Researcher: The surface our antibody Fv covers is a mostly helical patch that mixes hydrophobic side chains with lysines. It belongs to a MarR family transcriptional regulator from Sebaldella termitidis.

Target: MLFINRNRYVMFAIKSLTLQLKRLLDESAANIEKDMTGIQAGIIAYINISSETGEVFQKDIEEEFNIRRSTATGILNSLEKNDMLKRESVSYDKRLKKLVLTEKSNLFCKKIRETLIADEKKLTENLTAEEIEFFLKIIAKMMKNIMY

Starting Fv: VH: EVQLQESGPSLVKPSQTLSLTCSVTGDSITRGFISWIRKFPGNKLEYMGYIVTIVLIFYHPSLKSRISITRDTSKNQHYLQLSSVTTEDTATYYCANADGDYWGEGTLVTVSA VL: DIVLTQSPATLSVTPGDSVSLSCRASQSVGKDLHWYQQKSHESPRLLIKYASERLSGIPSRFSGSGSGTDFTLSINSVETEDFGMYFCQQDYYWPDTFGGGTKLEIK

How does the binder sit there?

Modeller: The structures and binding effects are computed, not measured, and may be mistaken. With each chain numbered sequentially, heavy-chain CDR-H2 covers target L136, A140 and M143, while light-chain D32 and D96 form salt bridges with target K141 and K137, respectively.

Researcher: Choose one label for light-chain Y93F: beneficial, detrimental or neutral.

Modeller: Neutral, by prediction, so the starting design remains the current lead. Either ring at this CDR-L3 position rests against target F134, suggesting the hydroxyl adds little.

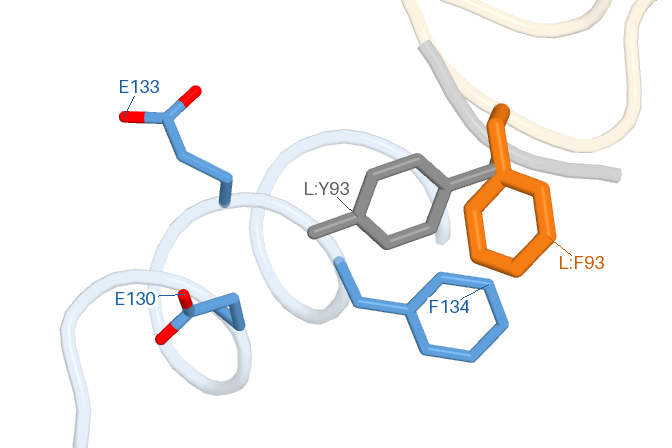
Light-chain Y93F, with the old side chain gray, the new one orange, and target E130, E133 and F134 blue. Only one of the repeated predictions is pictured each time, with dashes for its possible hydrogen bonds; the text counts only contacts that most of the models share.

Researcher: Tell me whether heavy-chain F33Y with light-chain Y92A affects binding.

Modeller: It isn't predicted to, and neither is kept. The new CDR-H1 tyrosine retains target K144 but loses M147. The alanine only grazes target F134, and light-chain D91 loses its backbone hydrogen bond to target K141. These losses leave the unchanged outcome unexplained.

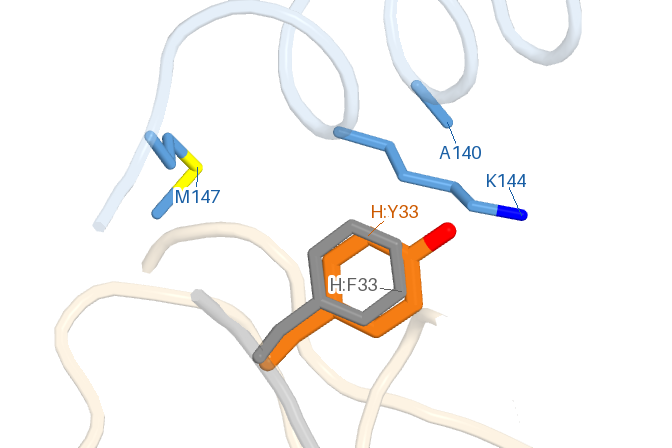
Heavy-chain F33Y beside target A140, K144 and M147.

Researcher: Does heavy-chain L56I with light-chain Y92K disrupt association?

Modeller: Yes, predicted association weakens. The leucine nestles against target L136, I139 and A140, whereas isoleucine, branching nearer the backbone, only brushes I139 and M143. The lysine gives up packing against target F134 and brings positive charge near target lysines. Either replacement could be responsible.

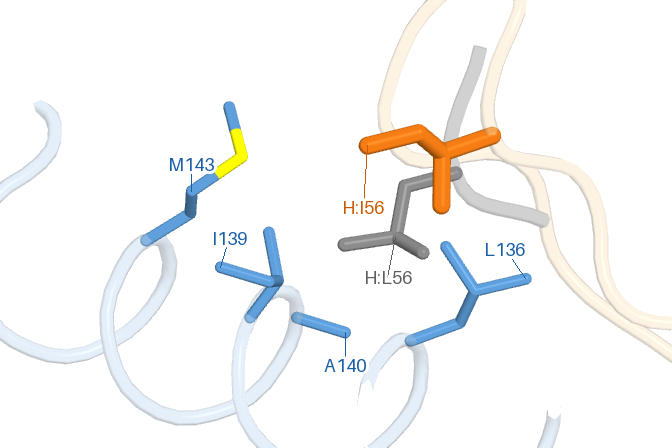
Heavy-chain L56I beside target L136, I139, A140 and M143.

Researcher: Is it correct to say that heavy-chain F58W outperforms the current lead?

Modeller: No, it is predicted to underperform. Phenylalanine lies across target L136, K137 and A140, while tryptophan finds no lasting contact. The larger ring probably fits poorly against this helix.

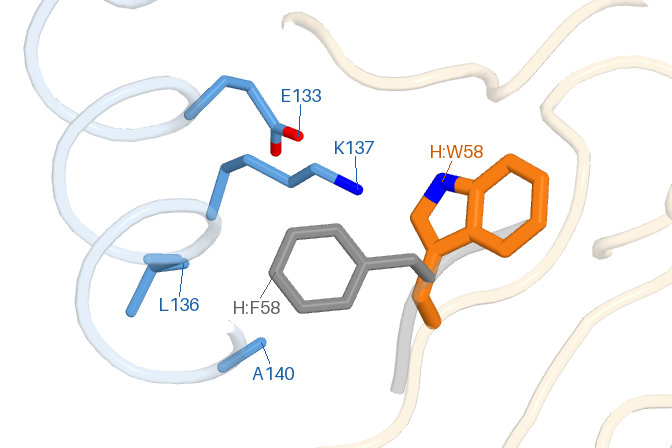
Heavy-chain F58W near target E133, L136, K137 and A140.

Researcher: Does the light-chain Y92D variant represent an improvement?

Modeller: No, modelled binding is neither better nor worse. Packing against target F134 gives way to a salt bridge and backbone hydrogen bond with K141, while light-chain D91 switches its backbone bond from target K141 to K137. Gains and losses may cancel, and the tyrosine stays.

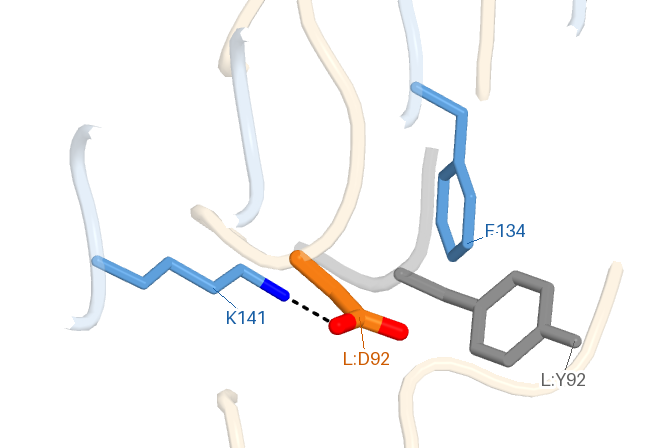
Light-chain Y92D with target F134 and K141.

Researcher: Which label suits heavy-chain Y50N with V52T?

Modeller: Strongly detrimental, the predictions say. In the current lead, the tyrosine hydrogen-bonds to target K137 and the valine touches A140 and M143. A shorter side chain and a more polar one may undermine this part of CDR-H2, but the variant cannot be placed reliably, so its contacts are unknown.

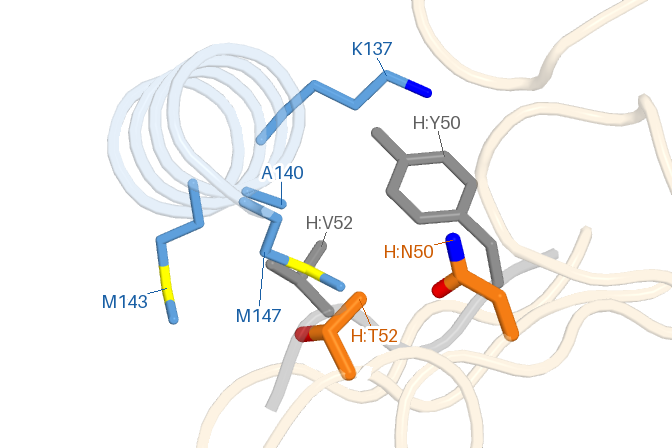
Heavy-chain Y50N and V52T with target K137, A140, M143 and M147.

Researcher: Does heavy-chain T53G affect how the Fv binds?

Modeller: It seems to: predicted binding weakens greatly. The threonine only skims target M143, and the variant's placement is uncertain, so contacts don't explain the drop. Glycine may make CDR-H2 too flexible.

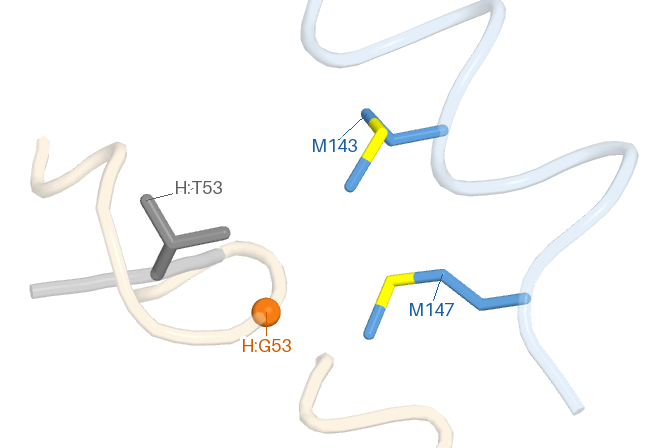
Heavy-chain T53G, laid onto the earlier design's pose, near target M143 and M147.

Researcher: Does heavy-chain Y50W with V55F disrupt association?

Modeller: No, association is predicted to strengthen, and this becomes the current lead. Tryptophan trades the hydrogen bond to target K137 for packing against K137 and A140. Phenylalanine reaches target Y46, where valine has no stable partner. Heavy-chain I29 and D99 gain contact with target M147 and K144, respectively, while heavy-chain L56 loses target I139. The larger rings plausibly bury more surface, though their contributions aren't separated here.

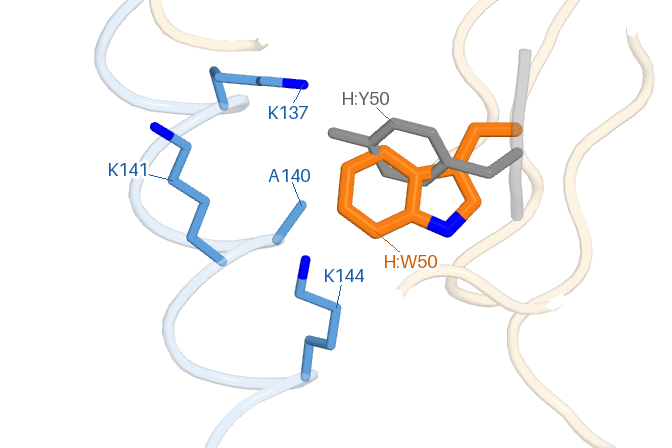
Heavy-chain Y50W beside target K137, A140, K141 and K144.

Researcher: Is it fair to say that heavy-chain V52A with I54M outperforms the current lead?

Modeller: No, its computed binding is far weaker. Alanine loses the valine's contacts with target A140 and M143, and heavy-chain W50 exchanges target K137 for K144. Methionine keeps target Y46 and adds I49 and E64, including a backbone hydrogen bond to the latter. A gap left by alanine may outweigh those gains, but neither replacement is isolated.

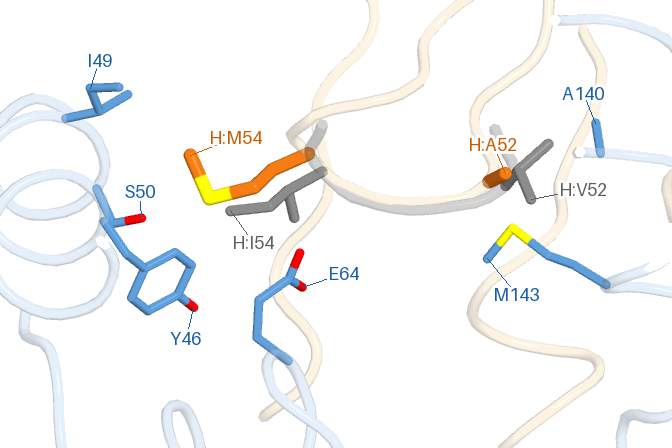
Heavy-chain V52A and I54M with target Y46, I49, E64, A140 and M143.

Researcher: Is light-chain D91G an improvement?

Modeller: Yes, a predicted improvement, and it joins the current lead. Aspartate makes a backbone hydrogen bond to target K141, whereas glycine only grazes K137 and K141. The contacts don't account for the gain; perhaps glycine relieves crowding or strain in CDR-L3.

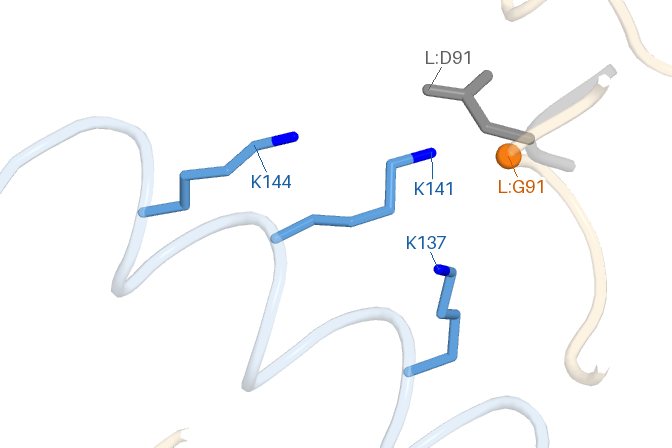
Light-chain D91G near target K137, K141 and K144.

Researcher: Is light-chain Y93I with D96S beneficial, detrimental or neutral?

Modeller: Detrimental, by a large predicted margin. Isoleucine loses the ring's contact with target F134, and serine cannot replace the salt bridge to K137. Heavy-chain A98 also parts from target K144. Lost packing, lost charge pairing or both could be the cause.

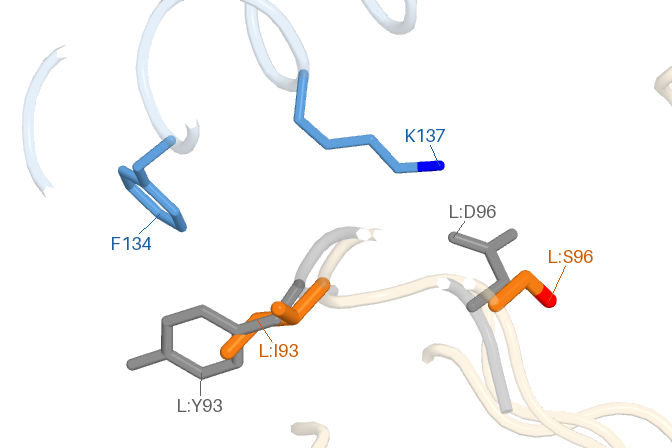
Light-chain Y93I and D96S with target F134 and K137.

Researcher: Tell me whether heavy-chain T30A changes binding.

Modeller: It doesn't appear to in the predictions, so threonine stays. Alanine loses contact with target M147 and Y148, which suggests that this CDR-H1 side chain is dispensable.

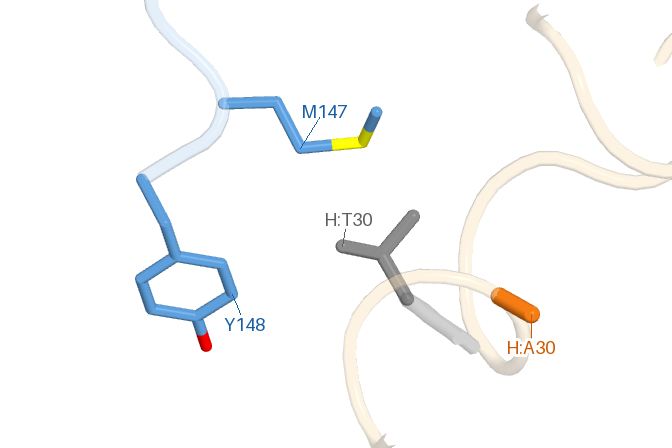
Heavy-chain T30A beside target M147 and Y148.

Researcher: Does heavy-chain F55V with light-chain G91D disrupt association?

Modeller: Yes, modelled association is severely disrupted. Both replacements restore starting residues. Valine loses the ring's packing against target A45 and Y46, while aspartate regains its backbone bond to K141. Heavy-chain W50, T70 and T73 also lose target K137, T53 and D60, respectively. Given glycine's earlier advantage, the aspartate probably explains part of the drop.

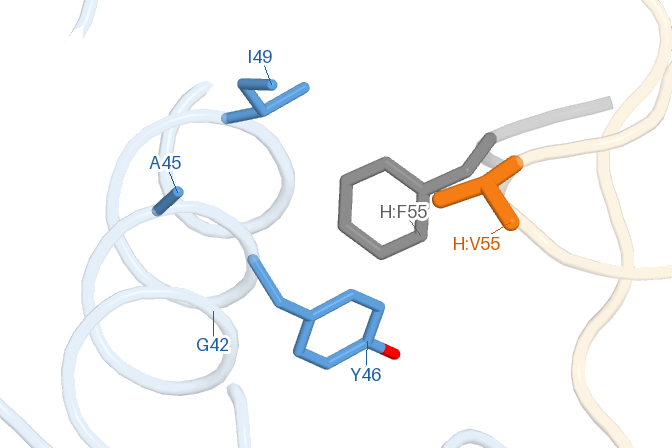
Heavy-chain F55V near target G42, A45, Y46 and I49.

Researcher: Would you say heavy-chain G32R outperforms the current lead?

Modeller: No, predicted performance is on par, and it isn't kept. Glycine has no stable contact, and arginine merely brushes target M147, apparently finding little use for its charge. Elsewhere, heavy-chain F58 and S74 gain target E133 and F57, while heavy-chain A98 loses target K144.

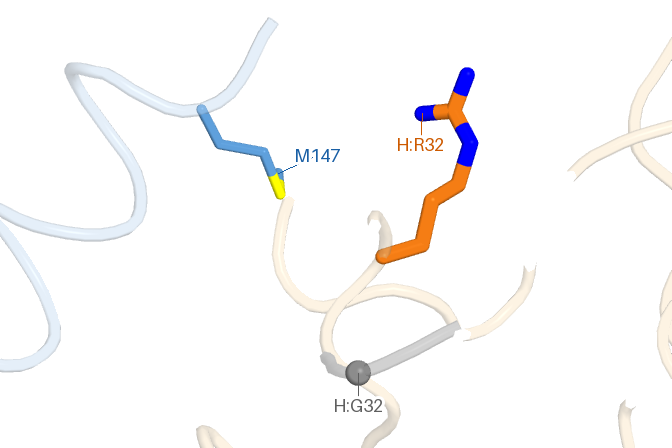
Heavy-chain G32R near target M147, with the old binder laid onto the new pose.

Researcher: Does heavy-chain S28G improve binding?

Modeller: No, expected binding is about the same, so serine stays. Neither residue at this CDR-H1 position engages the target consistently, so there is probably little to lose.

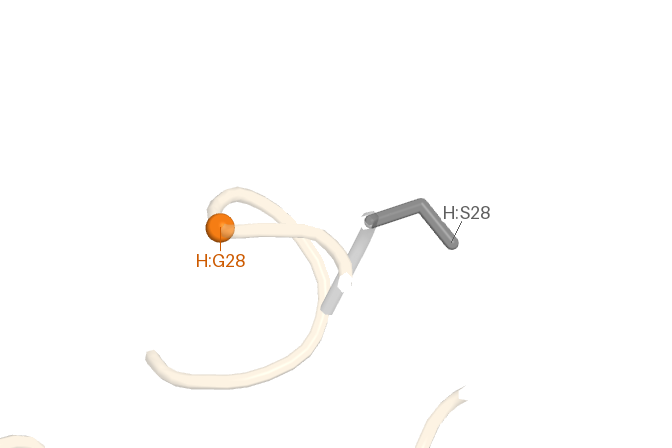
Heavy-chain S28G, with the old binder laid onto the new pose and no target residue close enough to draw.

Researcher: How would you label heavy-chain F55S?

Modeller: Detrimental, as modelled. Small, polar serine loses target A45 and Y46, and heavy-chain T70 in the framework loses target T53. This single replacement supports the idea that the phenylalanine ring itself contributes.

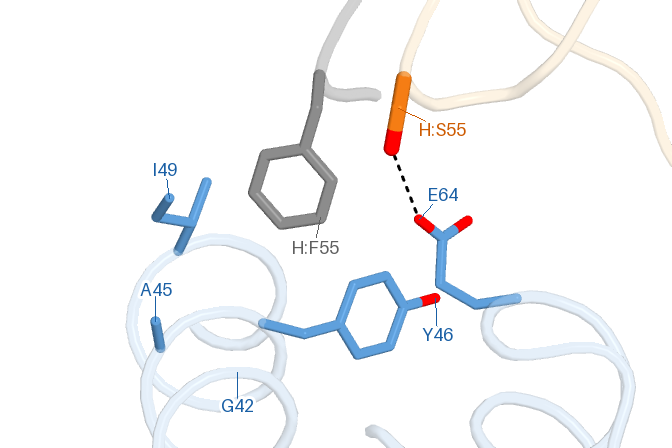
Heavy-chain F55S near target G42, A45, Y46, I49 and E64.

Researcher: Tell me whether heavy-chain I54V with light-chain Y92H affects binding.

Modeller: It seems to: predicted binding improves, and both enter the current lead. The shorter valine keeps target Y46 but releases I49, while histidine's ring lies against target F134 as tyrosine's does. These contacts don't explain the gain, and neither replacement can take sole credit.

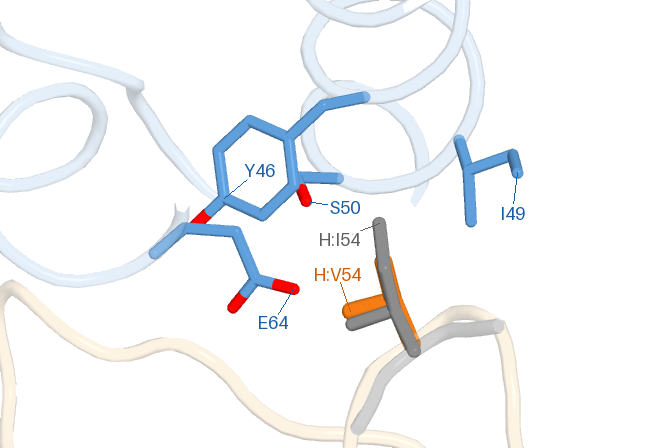
Heavy-chain I54V beside target Y46, I49, S50 and E64.

Researcher: Which design is best overall?

Modeller: That variant, carrying heavy-chain Y50W, I54V and V55F with light-chain D91G and Y92H. It is predicted to bind far better than the start, through a confidently modelled interface.

Final Fv: VH: EVQLQESGPSLVKPSQTLSLTCSVTGDSITRGFISWIRKFPGNKLEYMGWIVTVFLIFYHPSLKSRISITRDTSKNQHYLQLSSVTTEDTATYYCANADGDYWGEGTLVTVSA VL: DIVLTQSPATLSVTPGDSVSLSCRASQSVGKDLHWYQQKSHESPRLLIKYASERLSGIPSRFSGSGSGTDFTLSINSVETEDFGMYFCQQGHYWPDTFGGGTKLEIK

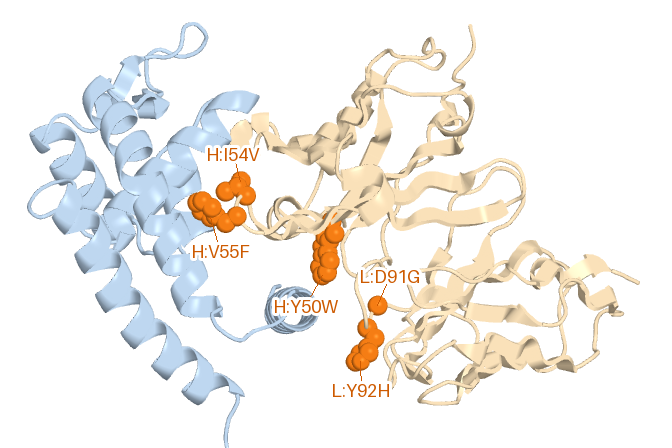
The final complex, with the target pale blue, the binder pale orange and side chains that differ from the start as orange spheres.

Researcher: What does this target want from a binder?

Modeller: The predictions favor a hydrophobic CDR-H2 with closely fitted side chains. Heavy-chain W50, L56 and F58 cover target L136, K137 and A140 between them. Aromatic heavy-chain F55 meets target A45, Y46 and I49, while compact heavy-chain V52 and V54 meet target M143 and Y46. Heavy-chain I29 and F33 reach target M147, and the framework adds contacts with target T53, D60 and E64.

The favored light chain keeps acidic D32 and D96 opposite target K141 and K137, with glycine at light-chain 91. Rings at light-chain 92 and 93 lie against target F134, though the former position also tolerates aspartate.

They argue against glycine at heavy-chain 53, serine at heavy-chain 55 and tryptophan at heavy-chain 58. Less certainly, because the evidence comes from paired replacements, they discourage small polar residues at heavy-chain 50, smaller or more polar ones at heavy-chain 52, isoleucine at heavy-chain 56, lysine at light-chain 92, and losing the ring at light-chain 93 or the acid at light-chain 96.